A surface that mixes acidic and basic side chains with small polar residues and glycine is an awkward one to grip. A binder has to accommodate both charges, and any polar group it buries needs a partner to replace the water it loses. That is the problem posed here by a CARD domain-containing protein from the seahorse Hippocampus comes, with a nanobody (VHH) as the binder. All structures, and all gains, losses and ties described below, are computed rather than measured.

Target sequence, possibly a single domain of the protein: LLDEELRRVSTDFAERVSAEVTNQLLSDLLGASLNEGERDAIIQGHVIQTHRARALIDTVRKKGPEASRIMIFHLERRDSTLHGHLGLPRIPTPQAAKIPQALKQETSLN

Starting nanobody: DVQLVESGGGLVQPGGSLRLSCAASESSFDMYSKAWYRQGPGEQRELVAVITGGGTPNYADSVKGRFTISRDNAKNMVYLLMSNLRPEDTAVYYCNRGIRGPWGQGTQVTVSS

Structure prediction before any mutation:
Amino acid sequence: LLDEELRRVSTDFAERVSAEVTNQLLSDLLGASLNEGERDAIIQGHVIQTHRARALIDTVRKKGPEASRIMIFHLERRDSTLHGHLGLPRIPTPQAAKIPQALKQETSLN
Amino acid sequence: DVQLVESGGGLVQPGGSLRLSCAASESSFDMYSKAWYRQGPGEQRELVAVITGGGTPNYADSVKGRFTISRDNAKNMVYLLMSNLRPEDTAVYYCNRGIRGPWGQGTQVTVSS
């Protein structure tokens, strides 16, 4: 599903994203959605910014929904205007999922 | 299906104010950013303002300080308060959650002396 969201917006992303945000995303995704070989191929294989941005989003979406989720999360933080313009969903932070729901409900019972 | 209905447009004098409304019928309203776009005569549609699901607004440079976007997730509503309006703000205004649509009919704003 989230990889389908990235496919839907890939052209608009590539045409609108800045080089600065592209580089920030490459760094954010290294070790999470991208390995070093993939990152290097994106950087070294594409000198034109729109081609590099296209390679980034296509590489991530083809790796599946979880890789795509991580990219959407970071895009919102790096460029919330572009994220919203593309119509992408909000992704909650991973650390918020570590708080057990039962602890939150105990405070509401008092 | 997502349905977005814009309202609140009209004719105003330069320096005037209008508040646009957008009613959305979608079950995941708070998961998505919402945005106002506008399209002037013979122009491409352009982003005016966006508000994230968490309520963080962002604005095009041409409207910063004059327009305020807000949302009411309980009512599935998005608003655009437009102040100090100028003739160049004349356009059809659209509410959407992304550039590719779906698009409603929009609401006309005309700023003319």

Numbering runs sequentially along each chain and follows no antibody scheme. Each round makes its swaps in the reference, meaning the best nanobody so far. The first reference is the starting design, which cannot be placed on the target with confidence.

## Round 1: M31L

Predicted binding strength for the M31L variant seems level with the reference. The swap replaces a flexible CDR1 methionine with a branched side chain of similar size. Neither design has a reliable pose, so there are no contacts to compare. M31 stays.

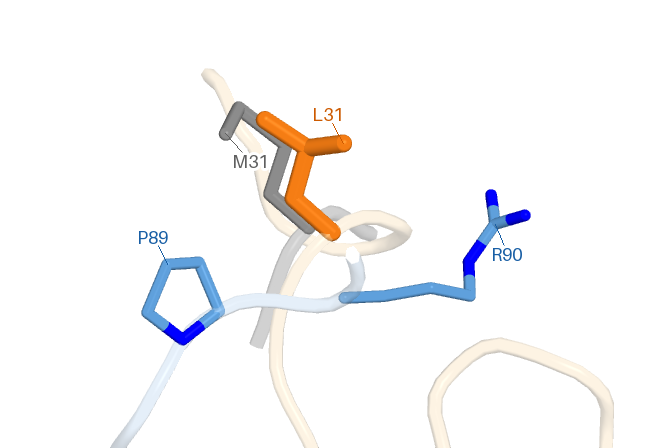
M31L near target P89 and R90, with the old side chain in gray, the new one in orange and target residues in blue. These views use one predicted model apiece and draw its polar contacts as dashes; the discussion ignores those that don't recur across predictions.

## Round 2: G53S and G98T

As for G53S in CDR2 with G98T in CDR3, the binder ends up binding worse in the prediction. Both swaps put a hydroxyl-bearing side chain where there was none and restrict the backbone. The pose remains uncertain, leaving the loss unexplained and unassigned. Both are discarded.

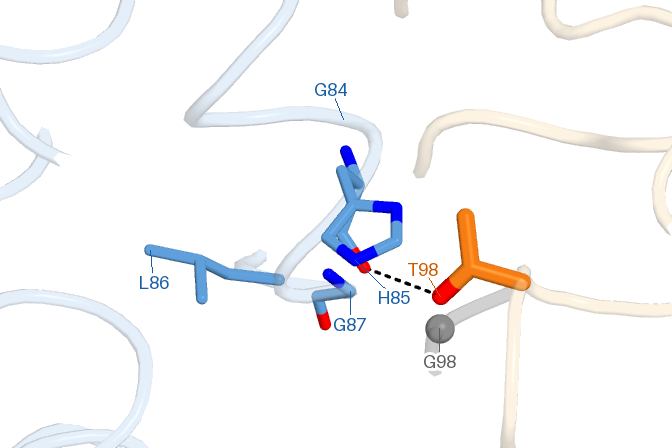
G98T with target G84, H85, L86 and G87.

## Round 3: G53T and I99L

The variant with G53T and I99L is predicted to leave the binder better able to bind, and a credible pose now appears. T53 in CDR2 hydrogen-bonds to target E76 and R90 and rests against R90, a suitable role for a hydroxyl that can both donate and accept. L99 in CDR3 lies against target D12 and H85, and its backbone hydrogen-bonds to R8 and to the H85 backbone. Neither swap is tested alone, so the credit goes to the pair, and both enter the reference.

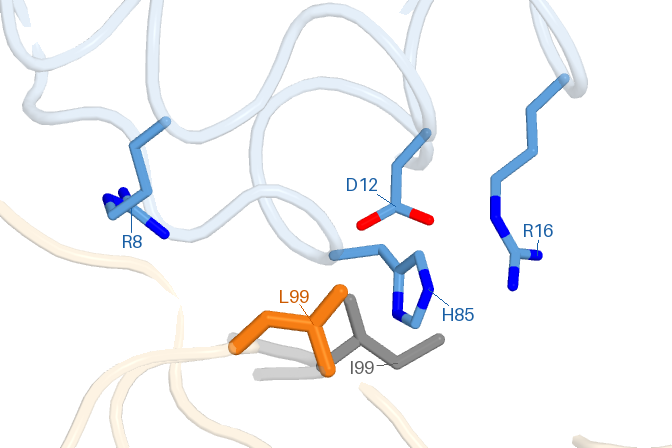
I99L with target R8, D12, R16 and H85.

## Round 4: R100Y

Computed binding strength for R100Y seems about equal to that of the reference. R100 in CDR3 forms a salt bridge with target E5, hydrogen-bonds to the G87 backbone and lies against G87 and the like-charged R8. Tyrosine instead meets target V9 and L86 and hydrogen-bonds to D12.

Elsewhere, binder Y32 gains contact with target G87 and binder V50 with T81, while binder N58 leaves T81 and the L99 backbone loses its bond to R8. The gains and losses may simply cancel. R100 is retained.

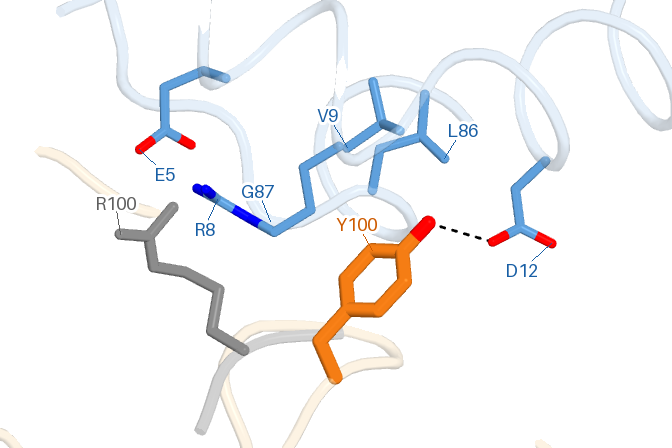
R100Y with target E5, R8, V9, D12, L86 and G87.

## Round 5: R100L

With R100L, the binder is expected to bind worse, and its pose becomes uncertain. Leucine can supply neither arginine's bonds to target E5 and G87 nor tyrosine's bond to D12, which suggests that a purely hydrophobic side chain is insufficient here. The swap is dropped.

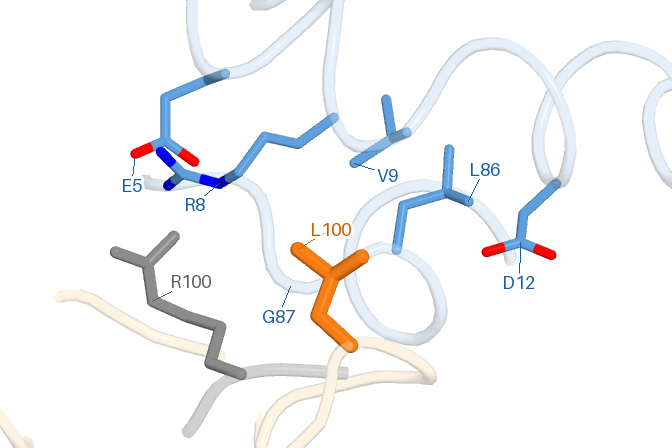
R100L with target E5, R8, V9, D12, L86 and G87.

## Round 6: V50I

The V50I variant is predicted to be better able to bind the target. Both valine and isoleucine at this CDR2 position sit against target G84. Glycine leaves room for a neighboring side chain, and the extra carbon may fill it more snugly. The contacts alone do not explain the gain: the L99 backbone loses its bond to target R8, and binder R100 loses its E5 salt bridge along with its unfavorable proximity to R8. I50 is carried forward.

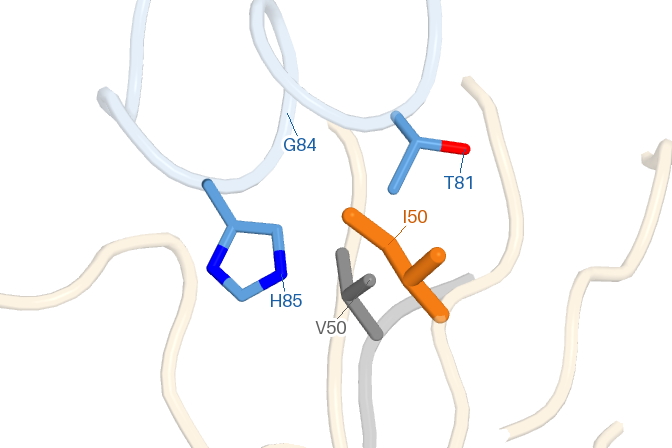
V50I with target T81, G84 and H85.

## Round 7: G98M

Predicted binding strength for G98M is far lower than for the reference. G98 in CDR3 only grazes the target from G84 to G87, and with methionine no dependable pose is found. There may be too little room for a side chain, or the loop may need a conformation that glycine allows. G98 stays.

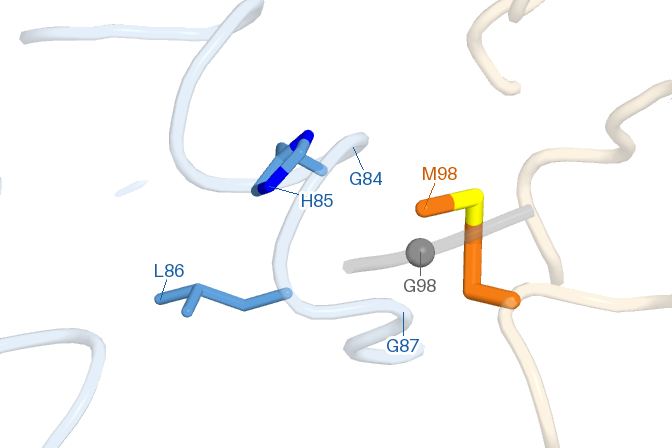
G98M with target G84, H85, L86 and G87.

## Round 8: L99N

As for L99N, the modelled binder ends up binding far better. Leucine lies against target R16 and H85. Asparagine gives up R16 but keeps both the H85 contact and the backbone-to-backbone hydrogen bond with it. Binder R100 also regains its salt bridge with target E5 and again lies against the like-charged R8.

A compact polar side chain plausibly suits these charged surroundings and lets CDR3 settle, although the asparagine side chain shows no hydrogen bond of its own to the target. N99 joins the reference.

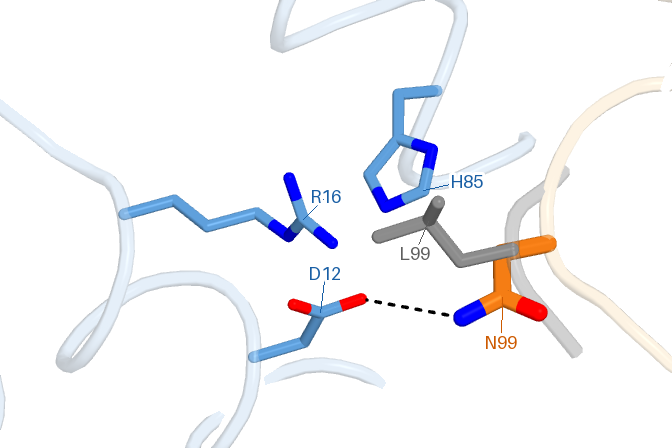
L99N with target D12, R16 and H85.

## Round 9: Y32L

Y32L is predicted to leave the binder less able to bind. The CDR1 tyrosine spreads across target loop residues G87, L88 and P89, whereas leucine reaches only P89. A broad, flat ring probably covers this glycine- and proline-containing stretch better than a branched chain can. Y32 is kept.

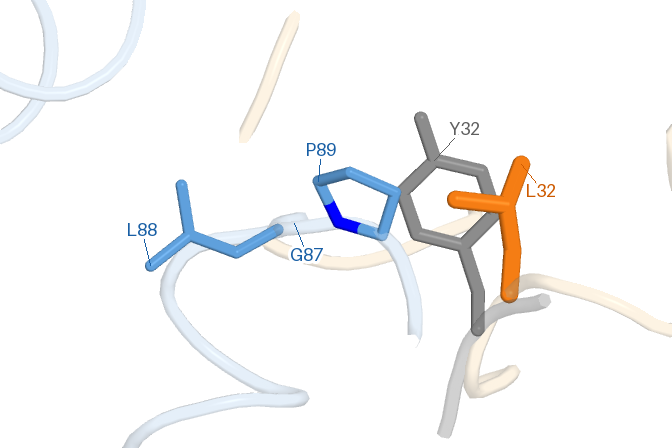
Y32L with target G87, L88 and P89.

## Round 10: S28T and M31L

Computed binding strength with S28T and M31L, both in CDR1, seems level with the reference. Neither serine nor threonine at binder position 28 has a lasting target contact. Position 31 hydrogen-bonds to target R90 from backbone to backbone, which leucine does as readily as methionine. The reference is unchanged.

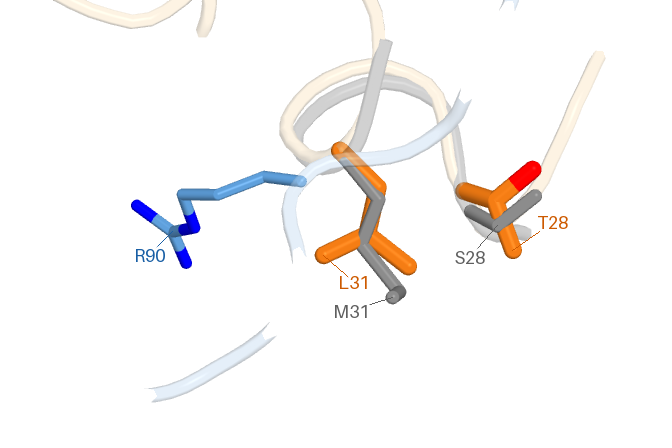
M31L and S28T with target R90.

## Round 11: N99H

With N99H, the binder ends up with weaker predicted binding. Histidine preserves asparagine's contacts with target H85 and also touches and hydrogen-bonds to D12, but binder T53 loses its bond to target R90. The larger ring may shift the binder enough to offset the added bond, though the contacts leave this unsettled. N99 remains.

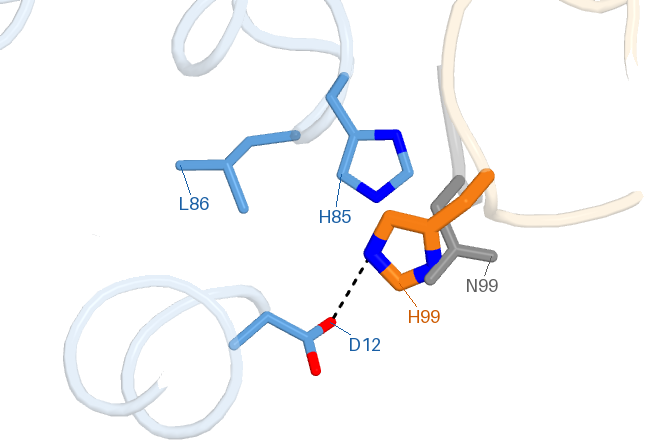
N99H with target D12, H85 and L86.

## Round 12: G98F

The G98F variant is expected to be far less able to bind the target. Glycine just brushes target G84, H85 and G87, and the phenylalanine variant cannot be placed reliably. As with methionine, the likely cause is crowding or lost backbone freedom. The swap is not kept.

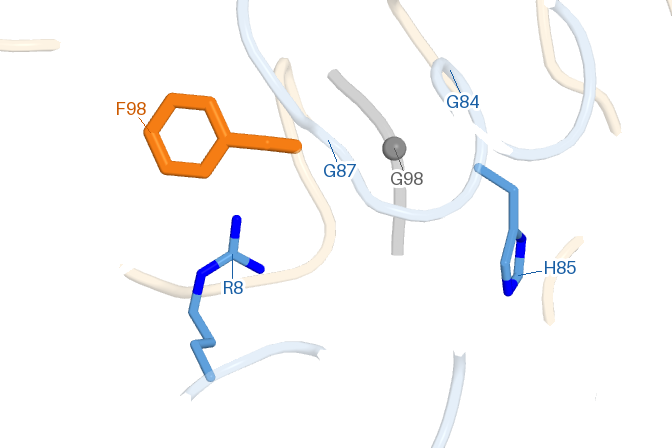
G98F with target R8, G84, H85 and G87.

## Round 13: R100Y and G101S

Predicted binding strength with R100Y and G101S in CDR3 is lower than for the reference. Tyrosine again trades arginine's contacts with target E5, R8 and G87 for contacts with V9, D12 and L86, including a hydrogen bond to D12. Binder position 101 stays clear of lasting contact as either glycine or serine. R100Y alone was neutral, but on an earlier reference, so the loss cannot be pinned on G101S. Both are discarded.

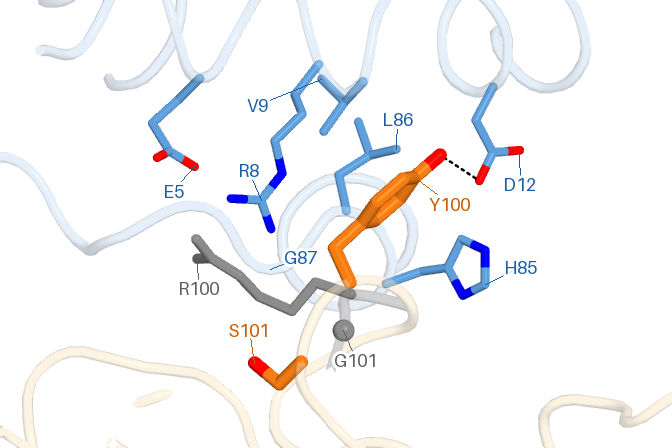
R100Y and G101S with target E5, R8, V9, D12, H85, L86 and G87.

## Round 14: G54Y and N58Q

As for G54Y and N58Q in CDR2, the binder is predicted to bind about as well as before. Two glancing contacts become fuller ones, with Y54 against target R90 and Q58 against target T81. Binder T53, however, loses its hydrogen bond to R90, which may cancel any benefit. Neither swap is adopted.

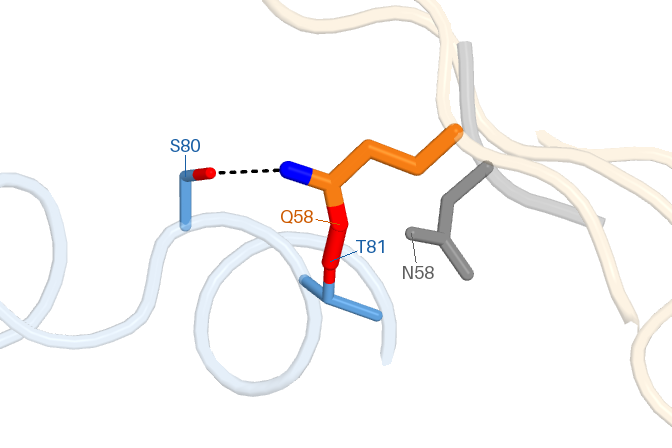
N58Q with target S80 and T81.

## Round 15: R100E

R100E is predicted to leave the binder less able to bind. Glutamate lies against target R8 and forms a salt bridge with it, removing a like-charge pairing, but it forfeits arginine's bonds to E5 and the G87 backbone. With target E5 and D12 nearby, a negative charge may meet repulsion of its own. R100 stays.

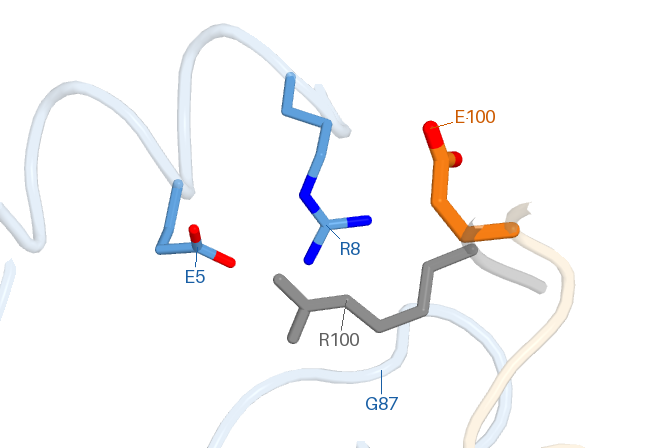
R100E with target E5, R8 and G87.

## Round 16: I50S

Computed binding strength for I50S falls far below that of the reference. Isoleucine by now rests against target T81, G84 and H85, and with serine the pose is no longer trustworthy. A small polar side chain probably leaves this patch unfilled, consistent with the earlier preference for isoleucine over valine. I50 is retained.

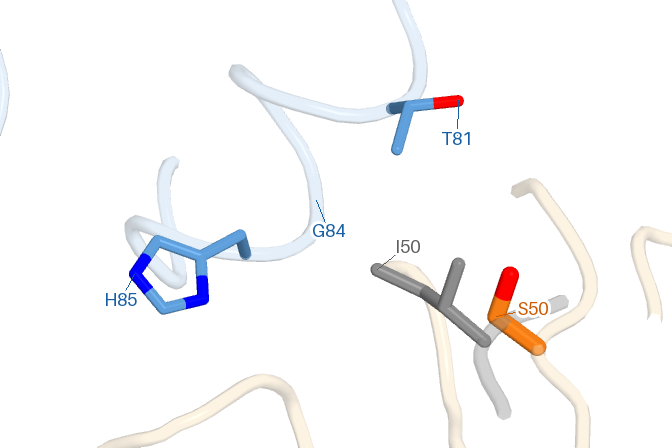
I50S with target T81, G84 and H85.

## Round 17: N58D

With N58D, the modelled binder binds about as well as before. The CDR2 asparagine only skims target T81, whereas aspartate hydrogen-bonds to it. Such a bond may be worth little if it merely replaces bonds to water. N58 stays.

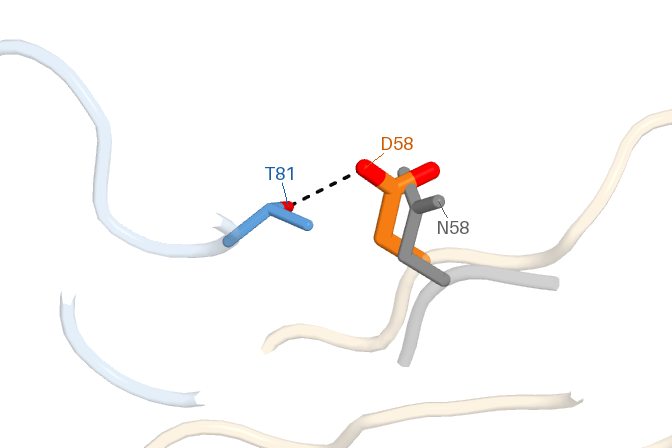
N58D with target T81.

## Round 18: I50H and G98Q

The variant with I50H and G98Q is expected to be far less able to bind, and it has no reliable pose. A polar ring replaces the isoleucine that covers target T81, G84 and H85, and a long side chain replaces the glycine beside G84, H85 and G87. Both positions have proved sensitive, so either swap or both could be responsible. Neither is kept.

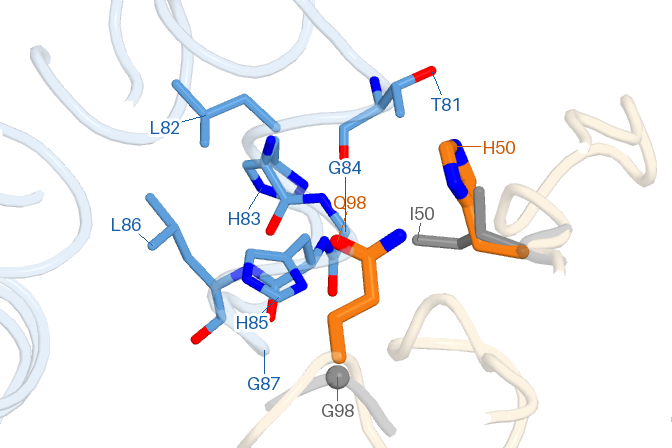
G98Q and I50H, with the variant laid onto the earlier design's pose, beside target T81 through G87.

## Round 19: G98S and R100H

Predicted binding strength with G98S and R100H is far lower than for the reference. Serine, like glycine, only grazes the target loop and the adjoining helix end. Histidine touches target L86 and loses arginine's contacts with E5, R8 and G87. Binder N99 gains a hydrogen bond to target H85, while binder T53 loses its bond to R90. Lost arginine bonds and a stiffer CDR3 could both contribute, and the two cannot be separated. Both swaps are dropped.

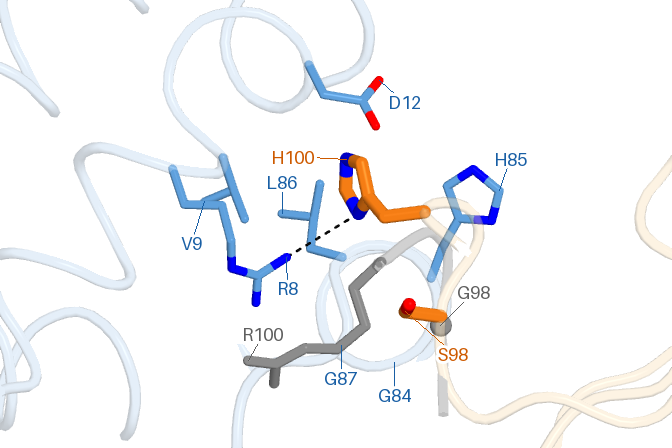
R100H and G98S with target R8, V9, D12, G84, H85, L86 and G87.

## The resulting design

The best design overall is the reference from round 8, which differs from the start by V50I, G53T and I99N. It is predicted to bind far better than the starting nanobody, and its interface is modelled with moderate confidence.

Final nanobody: DVQLVESGGGLVQPGGSLRLSCAASESSFDMYSKAWYRQGPGEQRELVAIITTGGTPNYADSVKGRFTISRDNAKNMVYLLMSNLRPEDTAVYYCNRGNRGPWGQGTQVTVSS

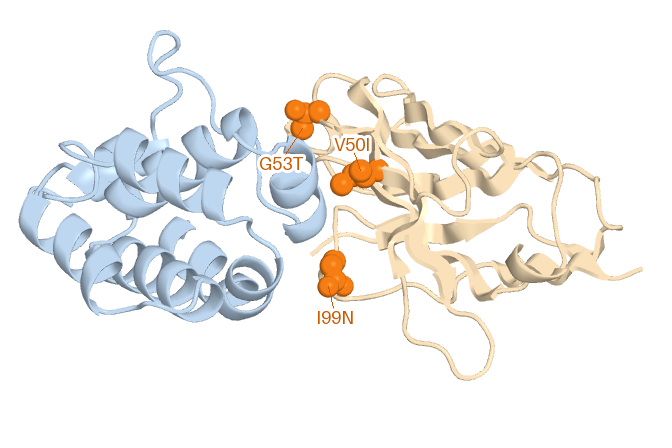
The whole final complex, with the target in pale blue, the binder in pale orange and the side chains that differ from the start as orange spheres.

The predictions favor a binder that fits closely around the target's G84 and H85 and follows the loop out to R90. Binder position 50 does best with a substantial aliphatic side chain, isoleucine, across target T81, G84 and H85. Position 99 does best with compact, polar asparagine, its backbone bonded to that of target H85, and position 32 prefers tyrosine to leucine along target G87 to P89. Binder S33 against target G84, and framework Y37 hydrogen-bonded to target H85, complete this center but are untested.

On the charged flanks, the predictions favor side chains that can hydrogen-bond. Binder T53 links target E76 and R90, though its contribution is never isolated, and the backbone at position 31 also holds R90. Binder R100 reaches target E5 and the G87 backbone, and only tyrosine matches it, on an earlier reference. Positions 28, 31, 54 and 58 tolerate the swaps tried without predicted gain.

The predictions argue against serine at binder position 50, histidine or leucine at 99, and leucine or glutamate at 100. They also favor leaving glycine at 98: methionine and phenylalanine each cause a large predicted loss, and every pair of swaps that replaces it also fares worse.